# Shaping a minibinder for HNT1

How can a small helical protein cover a surface where oily side chains sit beside charges and exposed backbone? That is the problem posed by this site on the fungal adenosine 5'-monophosphoramidase HNT1.

Target sequence: MSIKQDAACIFCKIIKGEIPSFKLIETAHAFSFLDIQPTSEGHALIIPKYHGGKLHSVPDEFLADVLPIAKKLAKALELDTDGIDSPVGYNLLQNNGKIAHQVVDHVHFHLIPKRDEKTGLIVGWPAQETDFEKLGQLHKKLLAKLEN

Starting binder sequence: SRPMTRAEMKAKIEQQMRRFRIMFLLMLEGVAEIYKNARERAIKGGASEEKIEQIDEDYKEEVKTHKESFPKFMKEMSEALDTENKPELALLLQ

Modelled complex:
Amino acid sequence: MSIKQDAACIFCKIIKGEIPSFKLIETAHAFSFLDIQPTSEGHALIIPKYHGGKLHSVPDEFLADVLPIAKKLAKALELDTDGIDSPVGYNLLQNNGKIAHQVVDHVHFHLIPKRDEKTGLIVGWPAQETDFEKLGQLHKKLLAKLEN
Amino acid sequence: SRPMTRAEMKAKIEQQMRRFRIMFLLMLEGVAEIYKNARERAIKGGASEEKIEQIDEDYKEEVKTHKESFPKFMKEMSEALDTENKPELALLLQ
């Protein structure tokens, strides 16, 4: 199985050591390093070694280590607190497309500590009104496309 | 807004090159720490002498790659900062 790379991609260059980085965990399929313009202290990036622009373009094999790496990094960053009411949390975020705020055209997962209300991500979570008939119609459409 | 003089631009570029050099030295210290920890784990886990030697060779190869690549990186960054078009390289270290 071949690893797809792009010589012009800055993340591919980081993986190859052509651009310096603060490397953390590396596996055969994934690479992690510190973001040098962090949203909060400890902001890390976890990237597949396979060059794909959006999540659906990366083979599953190169995604398999991402969440295990994220768990290890969260523990190392002392973010592994229990309970939803813990004052410490973190976001794991992966953006697909400029409209979703993706800047580098290589899949990357942000691990962003949230140690208080002032640091880390400030996310909006707007909800639309619930239309159960429209939701039911969408559900049937999706089930028809999700084979098996 | 006031355009930057040639002297001010040169000084700013030199400041950024100094920052990248500091980052590179700190990065190499991190590489050394990674391999030190890997070596200690392998010894504690009962790894063979051949495995330990491979870890040491991998460390040397990684350092060599970084040292060989860094001058090219610095040249590219300097050129990107000196031109009007510096988007991707200027953002590499985010």

All structures and binding effects here are computed, not measured. Each variant is made from, and compared with, the best design so far. Residues belong to the binder unless marked as the target's.

## E88D and L93K

What do a shorter acid and a new positive charge do in helix 3?

Result: The pair is predicted to weaken binding greatly and is dropped. Originally, E88 grazes target A8 and I10, and L93 grazes target Q37. The variant cannot be placed reliably, and these light contacts do not explain the loss.

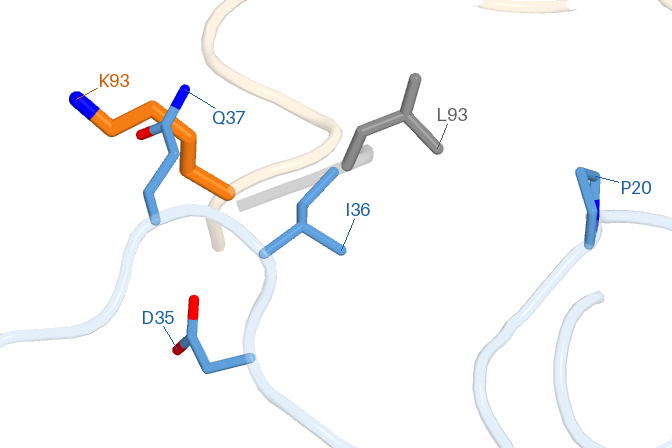
L93K, overlaid on the earlier design's pose, with the old side chain gray, the new one orange, and target P20, D35, I36 and Q37 blue. Throughout, dashed lines are the polar contacts of just the one model drawn; the text goes by what most predictions agree on, which may be fewer bonds.

## F73S and L93H

How do more polar side chains fare in helices 2 and 3?

Result: They are computed to be strongly unfavorable, so the start stays. F73 lies against target I19 and P20, while L93 only brushes target Q37. Serine probably sacrifices nonpolar packing, but the variant's placement is uncertain and neither mutation is isolated.

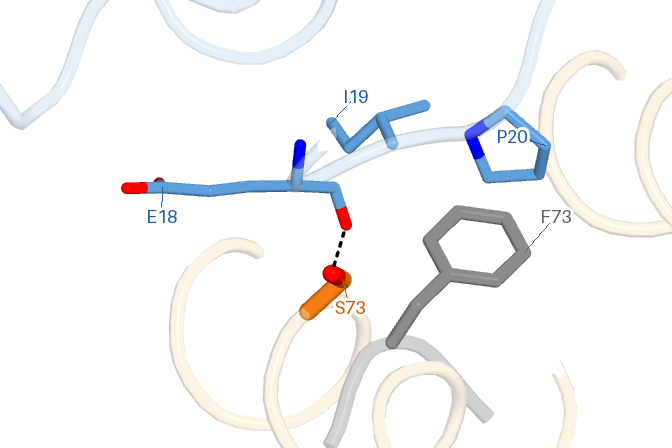
F73S beside target E18, I19 and P20.

## E88L

What if leucine replaces this helix 3 glutamate?

Result: E88L is predicted to be beneficial and is carried forward. Glutamate skims target A8 and I10; leucine skims only I10. An uncharged side chain plausibly suits this oily spot better. Elsewhere, F20 gains packing against target P20 and I36, while M23 leaves target P20 and M27 leaves target S21.

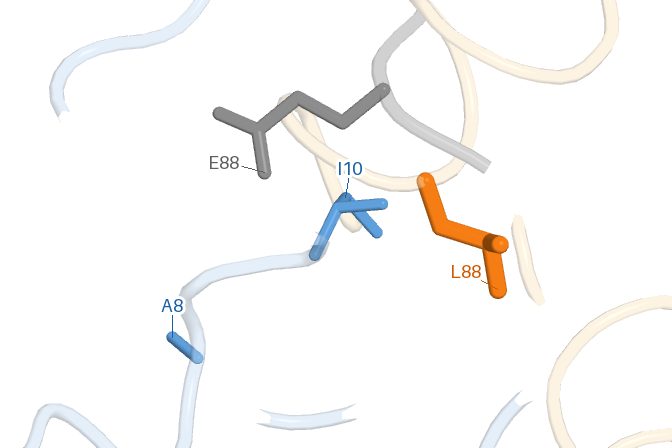
E88L with target A8 and I10.

## Q16M and M27V

What happens when helix 1 gains one methionine and trades another for valine?

Result: The pair is predicted to stabilize the complex, and both mutations are kept. Position 16 still only grazes target Q37. Where M27 meets target P20 alone, V27 also meets target S21 and F22. That broader fit may explain the gain, though the mutations' shares are unknown.

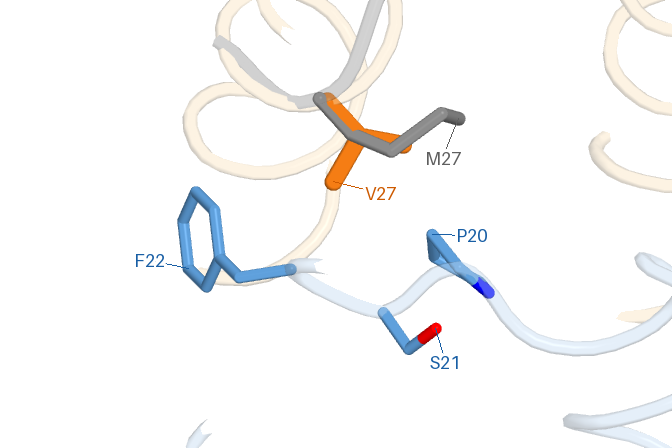
M27V against target P20, S21 and F22.

## E62I and E76D

What follows from removing one helix 2 acid and shortening another?

Result: A large destabilization is predicted, and the pair is rejected. E62 forms a salt bridge with target K23, and E76 with target K13. Isoleucine cannot pair with a charge and aspartate may fall short, but no dependable model of the variant confirms this.

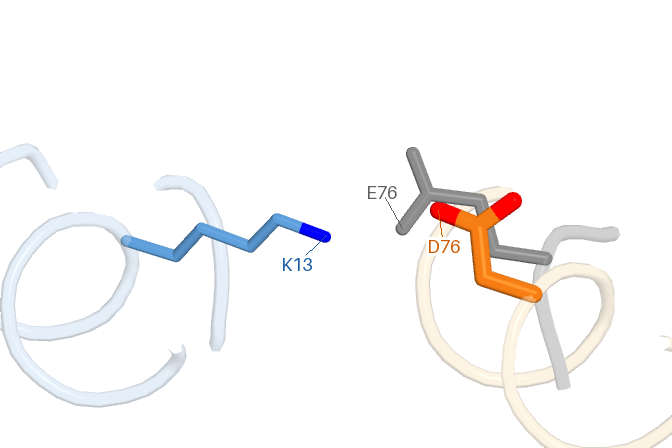
E76D near target K13.

## H66R

How does arginine compare with histidine in helix 2?

Result: It is expected to hurt, so H66 stays. Histidine rests on target G17 and hydrogen-bonds to its backbone. Arginine keeps the packing but loses the bond and brings positive charge near target K23, suggesting repulsion.

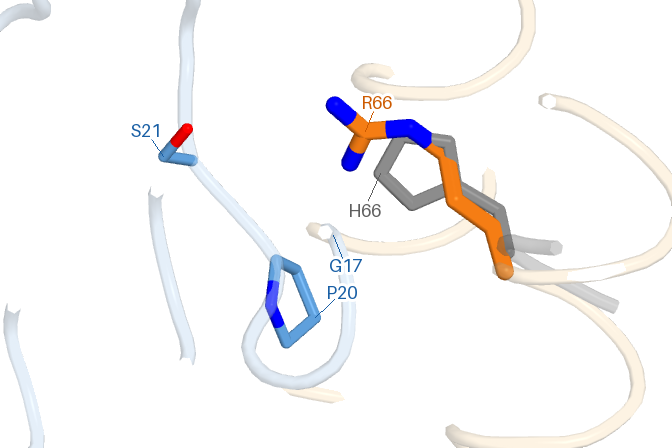
H66R with target G17, P20 and S21.

## F20W and L91K

What comes of a larger ring in helix 1 and a lysine in helix 3?

Result: The combination is predicted to be highly deleterious and is discarded. W20 retains phenylalanine's contacts with target P20 and I36, whereas K91 loses leucine's hold on target I10. E62 also ends up near the like-charged target E26. Lost packing at 91 is a plausible but unproven cause.

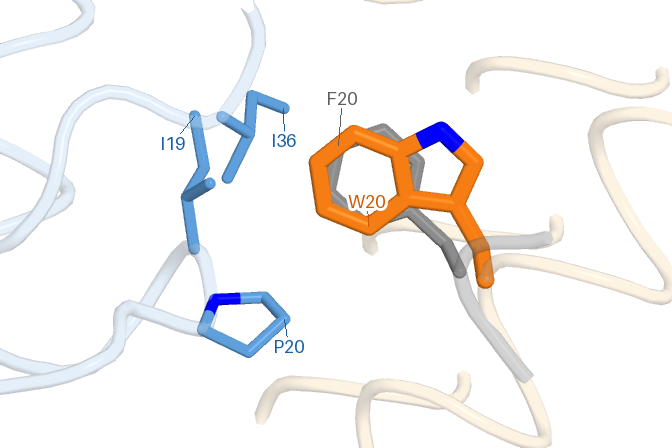
F20W beside target I19, P20 and I36.

## L25P and L91W

What if two leucines become proline in helix 1 and tryptophan in helix 3?

Result: Binding is predicted to strengthen, and both join the best design so far. L91 reaches only target I10, but W91 spreads across target I10, I14, I19, I36 and V104. M16, F24 and Q94 also gain contacts, with target Q37, P20 and V103 respectively. Position 25 has no lasting contact either way, so burial of the large ring is the likelier explanation, though it is not tested alone.

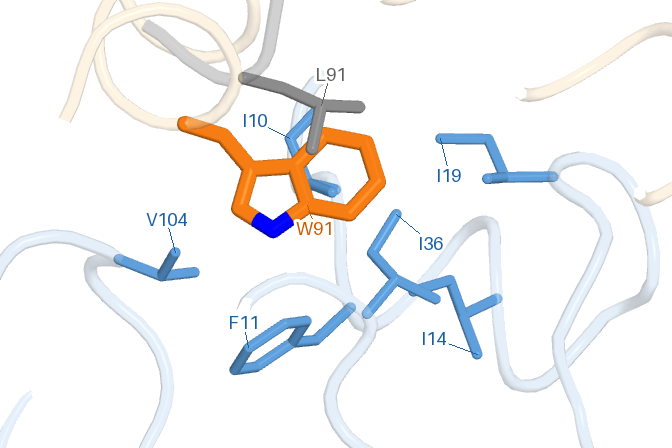
L91W among target I10, F11, I14, I19, I36 and V104.

## M16Q and S69N

What do amide side chains do in helices 1 and 2?

Result: Together they are predicted to be neutral and are not kept. Q16 loosens the contact with target Q37. N69 keeps serine's contact with target E18 and adds a hydrogen bond to the target's G17 backbone, but T65 and H66 let go of that glycine. Gains and losses may cancel.

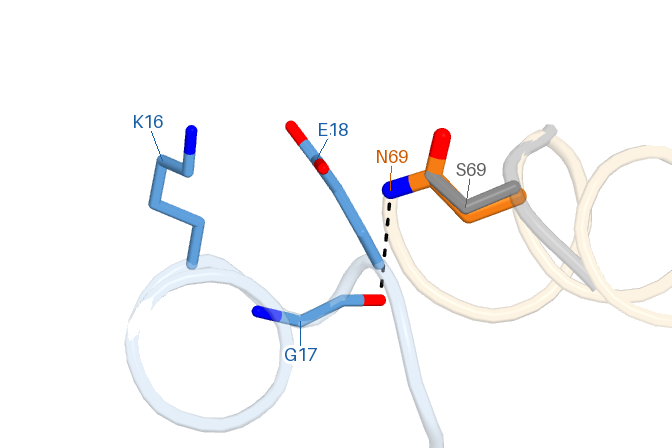
S69N with target K16, G17 and E18.

## P87I

Does replacing this helix 3 proline with isoleucine matter?

Result: Little change is expected, and P87 remains. Isoleucine settles against target A8 and I10, which proline only brushes, but W91 loses target I36, possibly offsetting the gain.

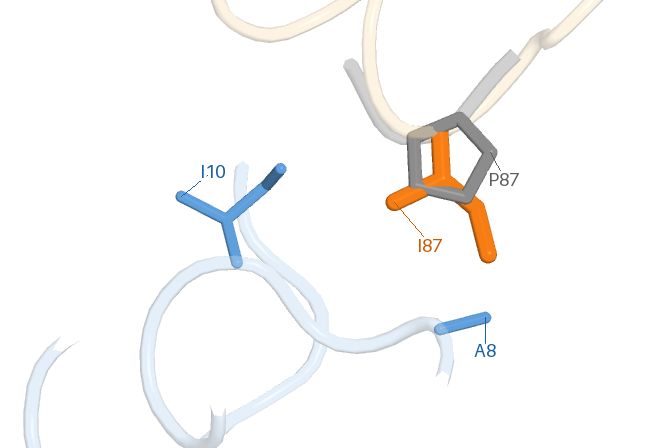
P87I near target A8 and I10.

## F70Y

What does a hydroxyl do on this helix 2 ring?

Result: Its computed effect is neutral, so F70 stays. Either ring lies on target P20, and the hydroxyl appears to find no partner. A new contact between F20 and target I19 brings no evident benefit.

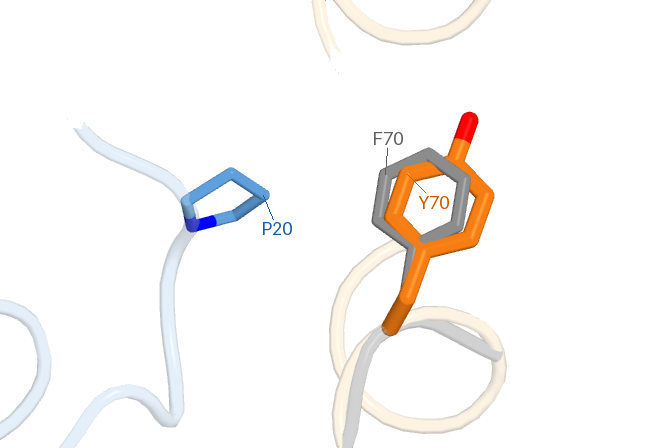
F70Y against target P20.

## V27Y and F73L

What if helix 1 gains an aromatic ring while helix 2 loses one?

Result: The exchange is predicted to weaken binding sharply and is rejected. Y27 keeps target P20 and S21 but loses target F22; L73 keeps target I19 but loses target P20. W91 also slips off target I36. Either mutation could be spoiling the fit around this loop.

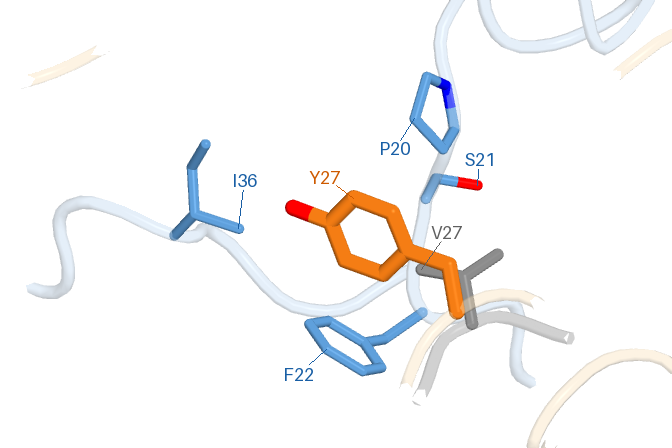
V27Y with target P20, S21, F22 and I36.

## V27I

How does one extra carbon affect this helix 1 position?

Result: Predicted binding is about the same, and valine is retained. Both residues cover target P20, S21 and F22, suggesting that either branched shape fits, although M23 loses target S21 and W91 loses target I36.

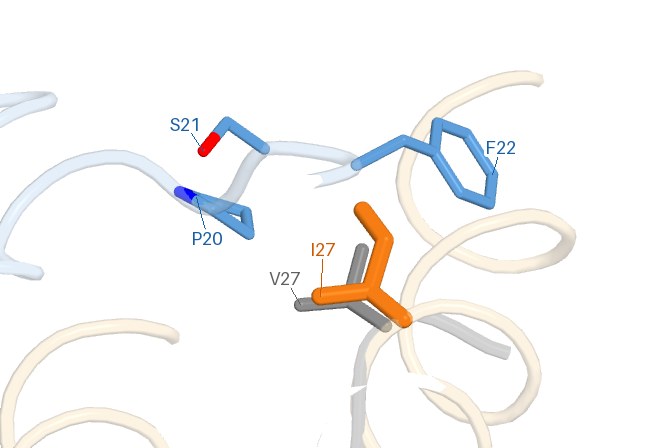
V27I beside target P20, S21 and F22.

## I34T and L88M

How do threonine in helix 1 and methionine in helix 3 fare?

Result: The pair is expected neither to help nor to hurt, and is set aside. T34 gives up isoleucine's contact with target K23, which therefore seems dispensable. M88, nonpolar like leucine, still rests on target I10.

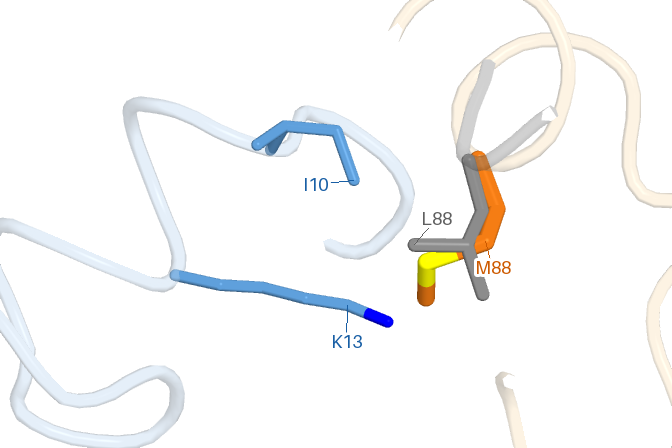
L88M near target I10 and K13.

## T65S and F73A

What happens when two helix 2 side chains shrink?

Result: The variant is computed to be unfavorable and is dropped. S65 loses threonine's contact with target G17. A73 merely grazes target E18 and I19, where phenylalanine covers target I19 and P20. The missing ring probably matters, though T65S may contribute.

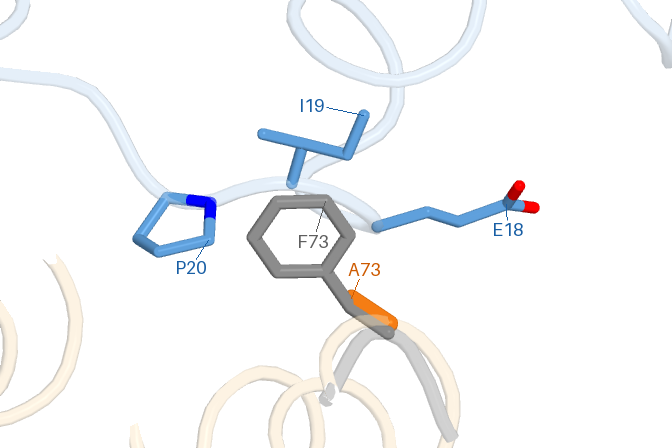
F73A with target E18, I19 and P20.

## F70L

How does leucine compare with this helix 2 phenylalanine?

Result: The swap is predicted to be neutral and is not adopted. Leucine still meets target P20, suggesting that nonpolar bulk suffices here without a ring.

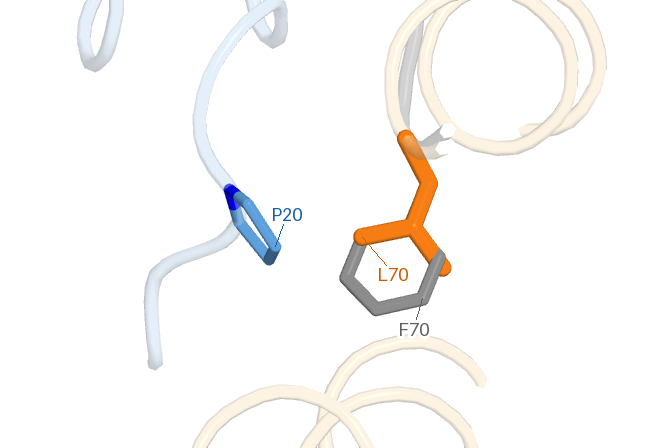
F70L against target P20.

## S69N

What does this helix 2 asparagine do alone?

Result: Computed binding hardly changes, so S69 stays. N69 keeps target E18 and again bonds to the target's G17 backbone as H66 releases it. One hydrogen bond apparently substitutes for another.

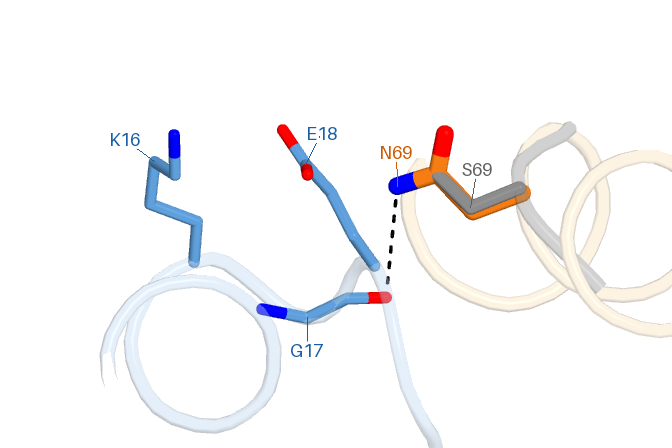
S69N beside target K16, G17 and E18.

## H66L and S69N

What if that asparagine has a leucine neighbor in helix 2?

Result: The pair is predicted to leave stability unchanged and is not kept. L66 lies against target G17 and P20, while N69 takes over histidine's backbone hydrogen bond. H66 thus seems replaceable when that bond survives and no repelling charge is added.

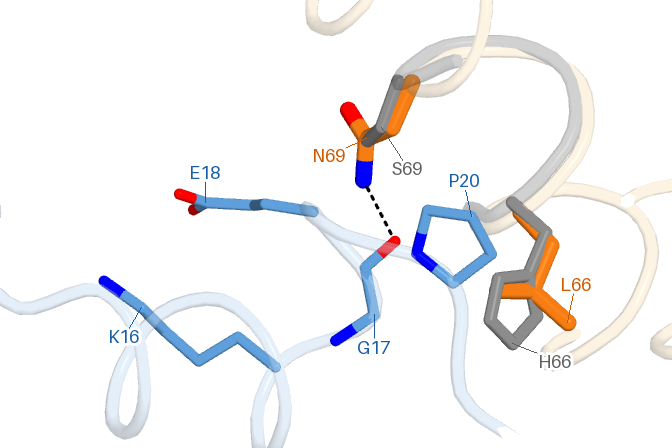
S69N and H66L with target K16, G17, E18 and P20.

## The final design: Q16M, L25P, M27V, E88L and L91W

The best design overall carries these five mutations and is predicted to bind far better than the start, with a confidently modelled interface.

Final sequence: SRPMTRAEMKAKIEQMMRRFRIMFPLVLEGVAEIYKNARERAIKGGASEEKIEQIDEDYKEEVKTHKESFPKFMKEMSEALDTENKPLLAWLLQ

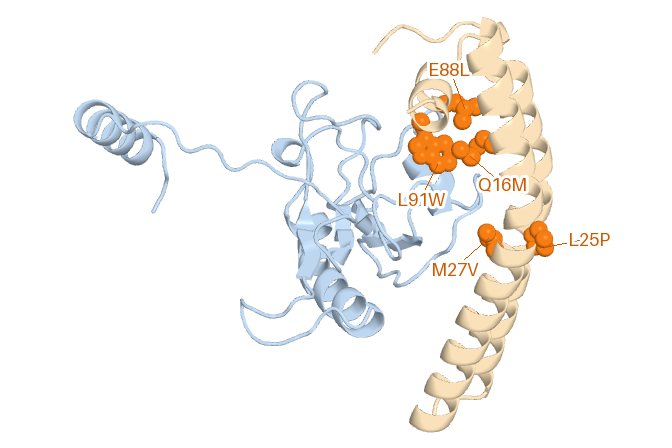
The whole final complex, with the target pale blue, the binder pale orange, and side chains that differ from the start as orange spheres.

## What this target wants from a binder

The predictions favor nonpolar cover for two neighboring patches. Around target I10, I14, I19, I36 and V104, they favor tryptophan at 91, with leucine or methionine nearby at 88. Over target I19 to F22, they favor valine or isoleucine at 27 and phenylalanine at 73, supported by F20, M23, F24 and L26. Position 70 accepts phenylalanine, tyrosine or leucine. The preferences at 73 and 91 are inferred from paired mutations.

At the polar rim, the favored designs keep E62 and E76 opposite target K23 and K13, plus a hydrogen bond to the target's G17 backbone from H66 or N69.

The predictions argue against arginine at 66. Less certainly, because the mutations come in pairs, they argue against lysine at 91, tyrosine at 27, smaller residues at 73, polar replacements for L93, and removing or shortening the salt-bridging glutamates.